A nanobody against a Sphingomonas DM2 domain-containing protein

A phenylalanine on a loop of the target, a DM2 domain-containing protein from Sphingomonas, marked the site where the starting nanobody sat. No experiments were used, so all structures and binding effects here are computational predictions.

Target sequence: MARTAEKSGKGETAAAEKKTKATAKPAAKATGSARGGITAPVTPSADLAEIVGKADLPRSEVVKKVWEYIKKHDLQDAKDRRQINGDDKLQKIFGKPSVSMFEMNKHLSAHLTAKKD

Starting nanobody: QVQLQESGGGLVQAGGSLRLSCAASGGSYNIELMGWFRQAPGKEREFVAASIFAVGSTYYADSVRGRFTISRDNAKNTVYLEMNSLKPEDTAVYYCAAVGVYISSGGGVIAEIFWGQGTQVTVSS

Predicted starting complex, target first:
């Protein structure tokens, strides 16, 4: 949430700016805690799409696909199963070699944007 | 905000059992996983167990595998830790943790970690 009060990531459809993912969308839809918004499809970043695909999908499916990927590639640390050791693709998402499963969801969130019509 | 309410701690003799519970409430967050950590006096907080809601998987620290079981009530955001064959080294404050997710007004997907206040478990000989 680093967003930052003063740096209003222009509410544009994230399309034109680049700004790193703080891409934003219609304020009416989220009061910050709106539960209805969490079921909307999300758009993965290019890096995350290498794991979960380019299509928009519910966040629950993103988390599921990421966990399936982790299990398929045996990425949980052998001594501390809480830790996920990223391969080349996941390290792009994590921004570092390893994160705990509790931290991972923050990193996934930084690579997802709620889809807006 | 998510609030976590732990209960079930107490004093038990070695070899005994306890069941902890943790209920998450108070928000519009979607809870994606919950787990337990513990902290003994003079030691760093350590992971105990976790339940990943999206895939139904559970994970345990090696020190408790086979003795503790984490489970979830599917109808609510509540997890339990059934602790069996307790040993004095299990004495600690047990903390519930949860990862909750919401969509911000700017369209960003935000995940946050929430912690409970902790419940004391004391195992005596």

Numbering runs sequentially along each chain. The target's Phe102 was surrounded by the nanobody's Leu33, Phe37, Phe47, Ala50, Ala97, Val99 and Ile113. CDR2 lay against the target's Trp67 and Met101, Glu32 of CDR1 formed a salt bridge with the target's Arg59, and CDR3 reached the target's Ile38 and Ala114. Each round altered the baseline, the best nanobody up to that point.

Round 1. Proline in place of Ser105 in CDR3 left computed binding about the same. The pose shifted, but neither residue held a steady contact with the target. The loop apparently tolerated a stiffer backbone without profiting from it, and serine stayed.

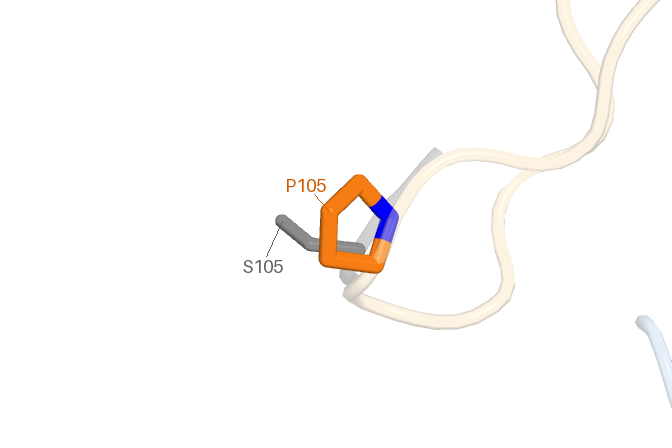
Proline in place of Ser105, with the old binder laid onto the new pose and no target residue near enough to draw; close-ups show old side chains in gray, new ones in orange and target residues in blue. Dashes in these pictures mark polar contacts in a single prediction; the text follows the consensus of the predictions, so the two can differ.

Round 2. Glycines in place of Ser28 and Ile52, with lysines in place of Tyr102 and Gly106, ranked far worse. No reliable pose emerged, and the set was dropped. Ile52 had packed against the target's Trp67 and Met101, whereas the other three had little or no contact. Removing that hydrophobic side chain was the likeliest cause, though the round did not isolate it.

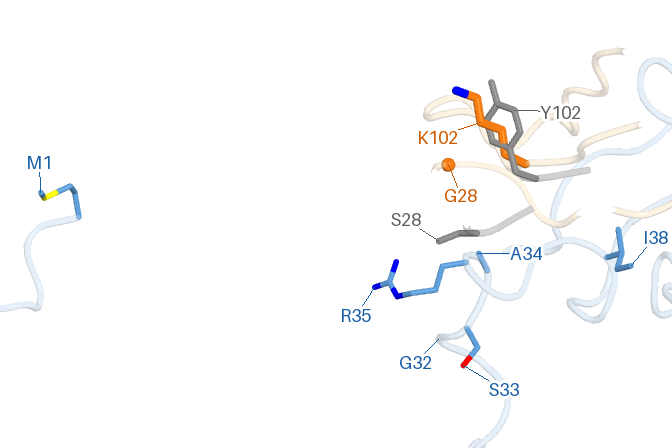
Lysine in place of Tyr102 and glycine in place of Ser28, with target residues including Arg35 and Ile38.

Round 3. With leucine in place of Gly27 in CDR1, predicted affinity was essentially unchanged. Glycine had no steady partner, and in the shifted pose leucine only grazed the target's Lys25 and Ala27, probably burying too little surface to matter. It was not kept.

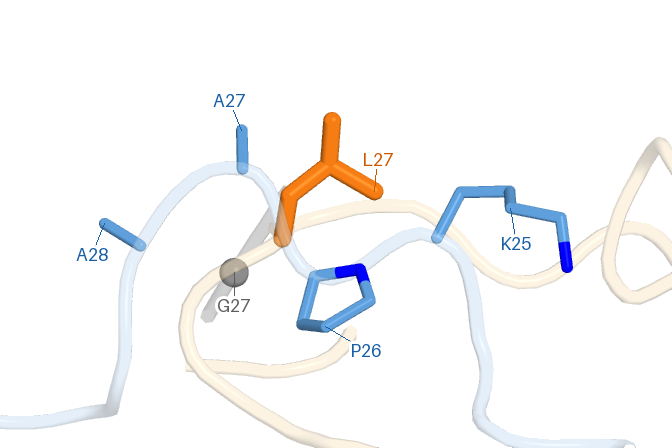
Leucine in place of Gly27, old binder overlaid on the new pose, near target residues Lys25 to Ala28.

Round 4. Leucines in place of Ser28 and Ile113, phenylalanine in place of Leu33 and asparagine in place of Ile52 came out far behind in the prediction. The complex could not be modelled with confidence, and none was retained. Leu33 had lain against the target's Met101 and Phe102, and Ile113 against that same phenylalanine. A ring at position 33 may have crowded the patch, or polar asparagine may have suited the target's Trp67 poorly. As in round 2, Ile52 was lost, but again alongside other substitutions.

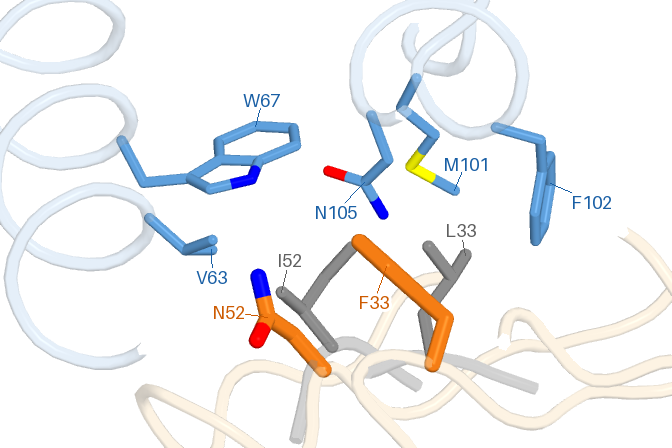
Phenylalanine in place of Leu33 and asparagine in place of Ile52, with target residues including Trp67, Met101 and Phe102.

Round 5. Valine in place of Ile113 in CDR3 was predicted to be harmless. Although the pose moved, the shorter branched side chain still reached the target's Phe102, which suggested some latitude in size here. The baseline kept isoleucine.

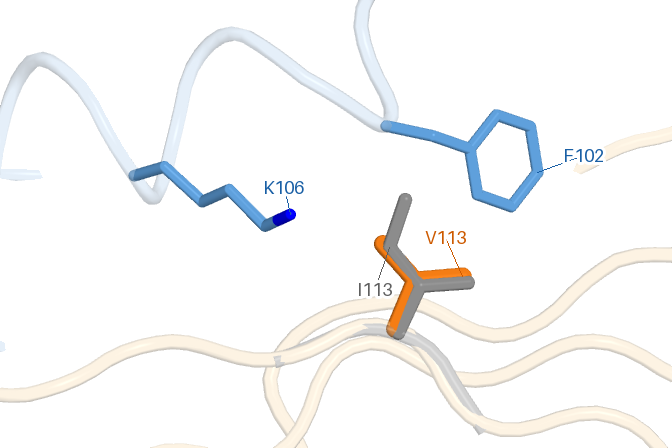
Valine in place of Ile113, old binder overlaid on the new pose, with the target's Phe102 and Lys106.

Round 6. Threonine in place of Tyr59 in CDR2 sent computed binding up and became the baseline. Tyrosine had packed on the target's Trp67, Gln76 and Met101 and hydrogen-bonded to Gln76. Threonine kept the hydrogen bond and the Met101 contact, gave up Trp67 and met the target's Arg81. As the pose shifted, the nanobody's Ala54 reached the target's Lys64, while its Arg65 came near the like-charged Arg81. The smaller side chain may have let CDR2 settle well enough to outweigh that repulsion.

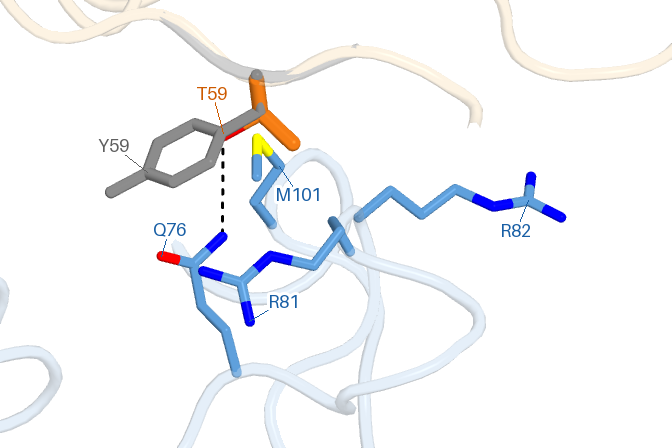
Threonine in place of Tyr59, old binder overlaid on the new pose, with the target's Gln76, Arg81, Arg82 and Met101.

Round 7. Predicted affinity was higher with alanine in place of Val101 in CDR3, and it was carried forward. Both residues packed against the target's Arg59. Elsewhere, the nanobody's Val109 gained the target's Thr113, and its Ala111 lost the target's Lys106. A single methyl group seemed enough beside the arginine, and trimming the branch perhaps eased the fit of the loop.

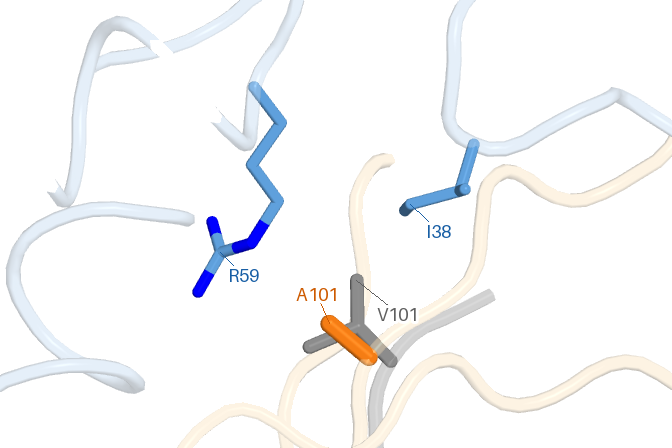
Alanine in place of Val101, with the target's Ile38 and Arg59.

Round 8. Threonine in place of Ser28 in CDR1 made no real difference to the prediction. Neither side chain engaged the target steadily, so the added methyl presumably had nothing to rest on. The baseline stood.

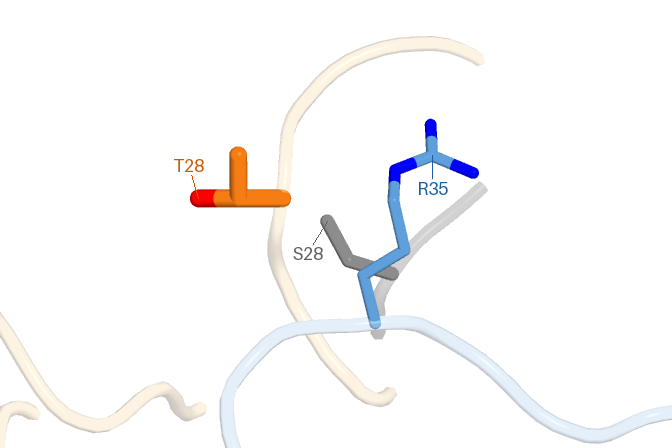
Threonine in place of Ser28, with the target's Arg35.

Round 9. Tyrosine in place of Ser105 ranked level with the baseline. The ring packed against the target's Arg35, where serine had no lasting partner. Aromatic rings often pair well with arginine, but this peripheral contact brought no computed gain and was not kept.

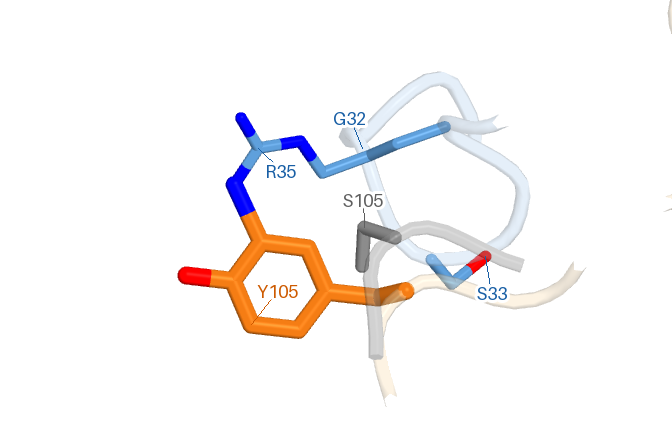
Tyrosine in place of Ser105, old binder overlaid on the new pose, with the target's Gly32, Ser33 and Arg35.

Round 10. Threonines in place of Ser28 and Ser104, with arginines in place of Tyr102 and Gly108, came out ahead in the prediction, and all four entered the baseline. Arg102 merely brushed the target's Ile38, as tyrosine had, and the others made no steady contact before or after. The pose shifted, and the nanobody's Ile103 gained packing on that isoleucine. Since Thr28 alone had been neutral, the CDR3 substitutions may have reshaped the loop, but direct contacts did not explain the gain or single one out.

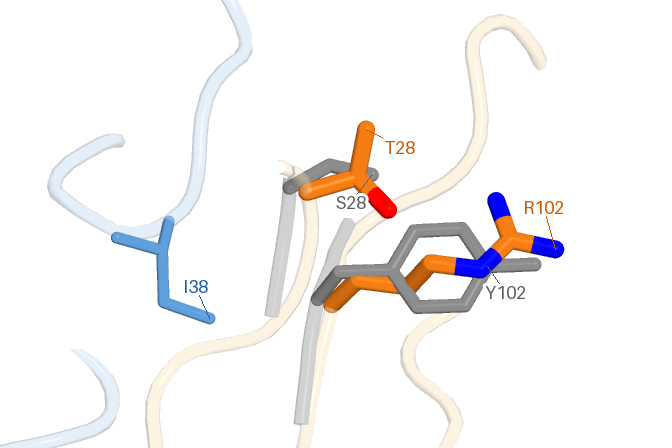
Threonine in place of Ser28 and arginine in place of Tyr102, old binder overlaid on the new pose, with the target's Ile38.

Round 11. Tyrosine in place of Thr59, restoring the original residue, left predicted affinity about where it was. The ring regained the target's Trp67 and kept the hydrogen bond to Gln76. In the altered pose, however, the nanobody's Leu33 lost the target's Met101 and its Phe37 lost the target's Arg82. These effects may have cancelled, and threonine's earlier advantage seemed to depend on the rest of the design. Threonine stayed.

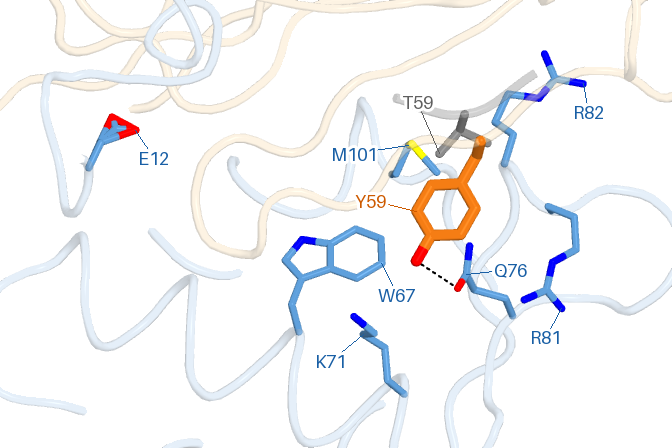
Tyrosine in place of Thr59, with target residues including Trp67, Gln76, Arg81 and Met101.

Round 12. Computed binding went down with leucines in place of Glu32 and Ile113 and isoleucines in place of Thr58 and Val109. Leu32 packed on the target's Asn105 but could make neither glutamate's hydrogen bond to it nor the salt bridge to the target's Arg59. Ile109 traded the target's Arg59 and Thr113 for Val42, Leu113 still met the target's Phe102, and position 58 remained out of contact. The pose also moved, taking Ile103 off the target's Ile38. The lost charge pair was a plausible but unproven cause, and the set was discarded.

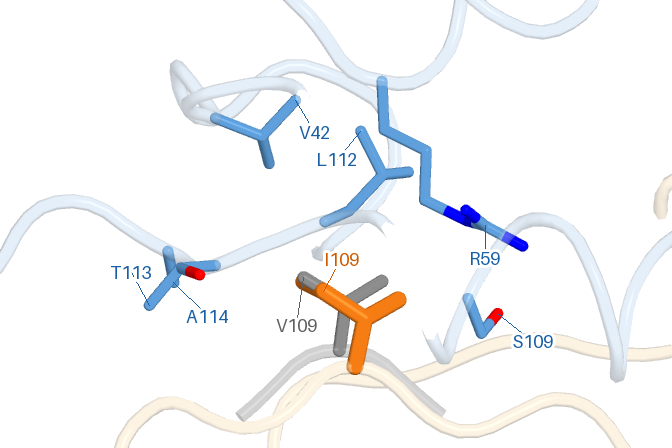
Isoleucine in place of Val109, with target residues including Val42, Arg59, Ser109 and Leu112.

Round 13. Lysine in place of Gly106 in CDR3 ranked neither better nor worse and was left out. The pose shifted, but lysine, like glycine, only skimmed the target's Lys116, so the like charges probably stayed apart. This hinted that the same substitution was not the main problem in round 2.

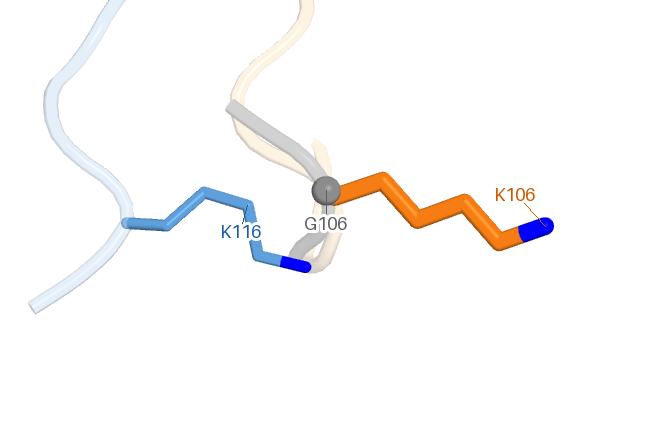
Lysine in place of Gly106, with the target's Lys116.

Round 14. Arginine in place of Ala111 in CDR3 was predicted to be very harmful. It kept alanine's packing on the target's Asn105 and added a hydrogen bond to the target's Ser109, but the pose changed. The nanobody's Glu32 lost its salt bridge to the target's Arg59, Ala101 lost that arginine too, and Ile103 moved onto it from the target's Ile38. A long, positive side chain near the target's Arg59 and Lys106 probably disrupted more than one hydrogen bond could repay. Alanine stayed.

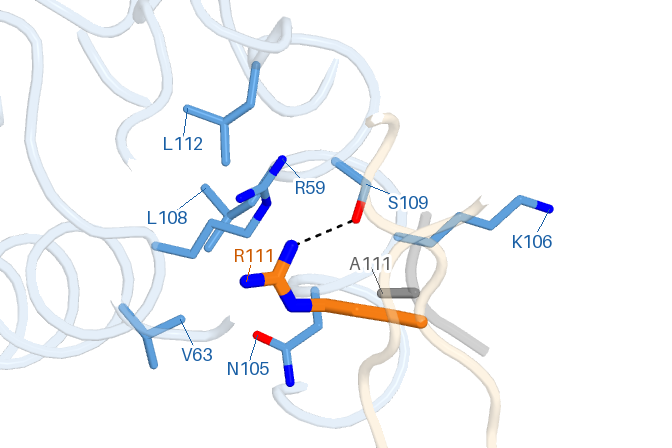
Arginine in place of Ala111, with target residues including Arg59, Asn105, Lys106 and Ser109.

Round 15. Isoleucine in place of Val109, now on its own, left computed binding about level. In a shifted pose it kept the target's Arg59 and Ser109 and exchanged Leu112 and Thr113 for Val42 and Ala114. Valine was retained, and the tie pointed toward the other substitutions of round 12 as the source of that decline.

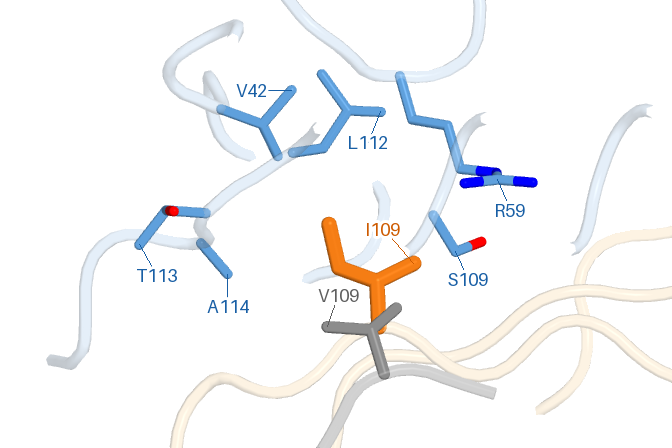
Isoleucine in place of Val109, with target residues including Val42, Arg59, Ser109 and Ala114.

Round 16. Proline in place of Ala97 was neutral in the prediction and was not adopted. Both small, nonpolar residues packed on the target's Phe102. A new backbone hydrogen bond between the nanobody's Ser105 and the target's Asp117 brought no evident benefit.

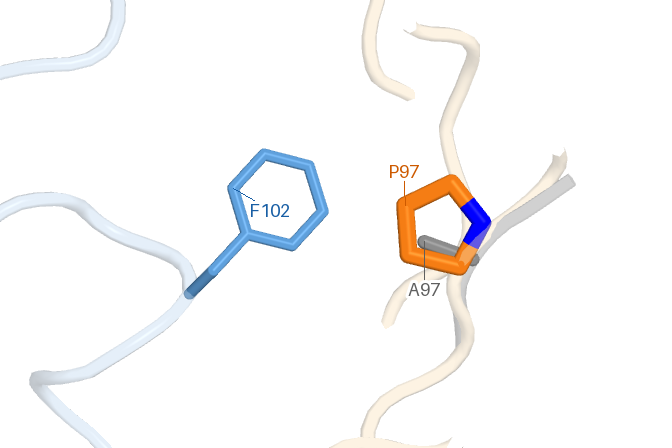
Proline in place of Ala97, with the target's Phe102.

The best design was the baseline from round 10, carrying Thr28, Thr59, Ala101, Arg102, Thr104 and Arg108. It ranked far better than the starting nanobody, and its interface was modelled with confidence.

Final nanobody: QVQLQESGGGLVQAGGSLRLSCAASGGTYNIELMGWFRQAPGKEREFVAASIFAVGSTTYADSVRGRFTISRDNAKNTVYLEMNSLKPEDTAVYYCAAVGARITSGGRVIAEIFWGQGTQVTVSS

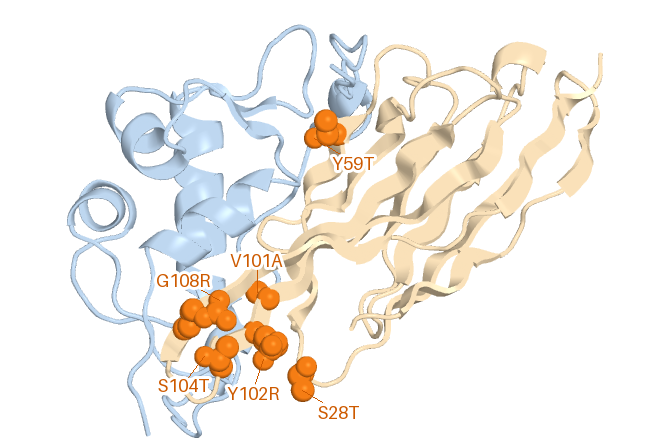
The whole final complex, with the target pale blue, the binder pale orange and side chains that differ from the start as orange spheres.

For this target, the predictions favored a nonpolar cradle around its Phe102, built from the nanobody's Leu33, Phe37, Phe47, Ala50, Val99 and Ile113, with a small residue at 97. They also favored keeping hydrophobic Ile52 against the target's Trp67 and Met101, although that evidence came only from combined substitutions. Position 59 suited a side chain able to hydrogen-bond to the target's Gln76, with threonine at least matching tyrosine.

Around the target's Arg59, the preferred nanobody residues were acidic Glu32, small alanines at 101 and 111, and valine or isoleucine at 109. The best design also held Ile103 against the target's Ile38 and a backbone hydrogen bond from Gly107 to the target's Ala114. Single substitutions at the peripheral positions 27, 28, 105 and 106 offered no computed gain. The predictions argued against a bulky positive residue at 111 and, less directly, against losing the charge at 32 or the hydrophobic side chain at 52.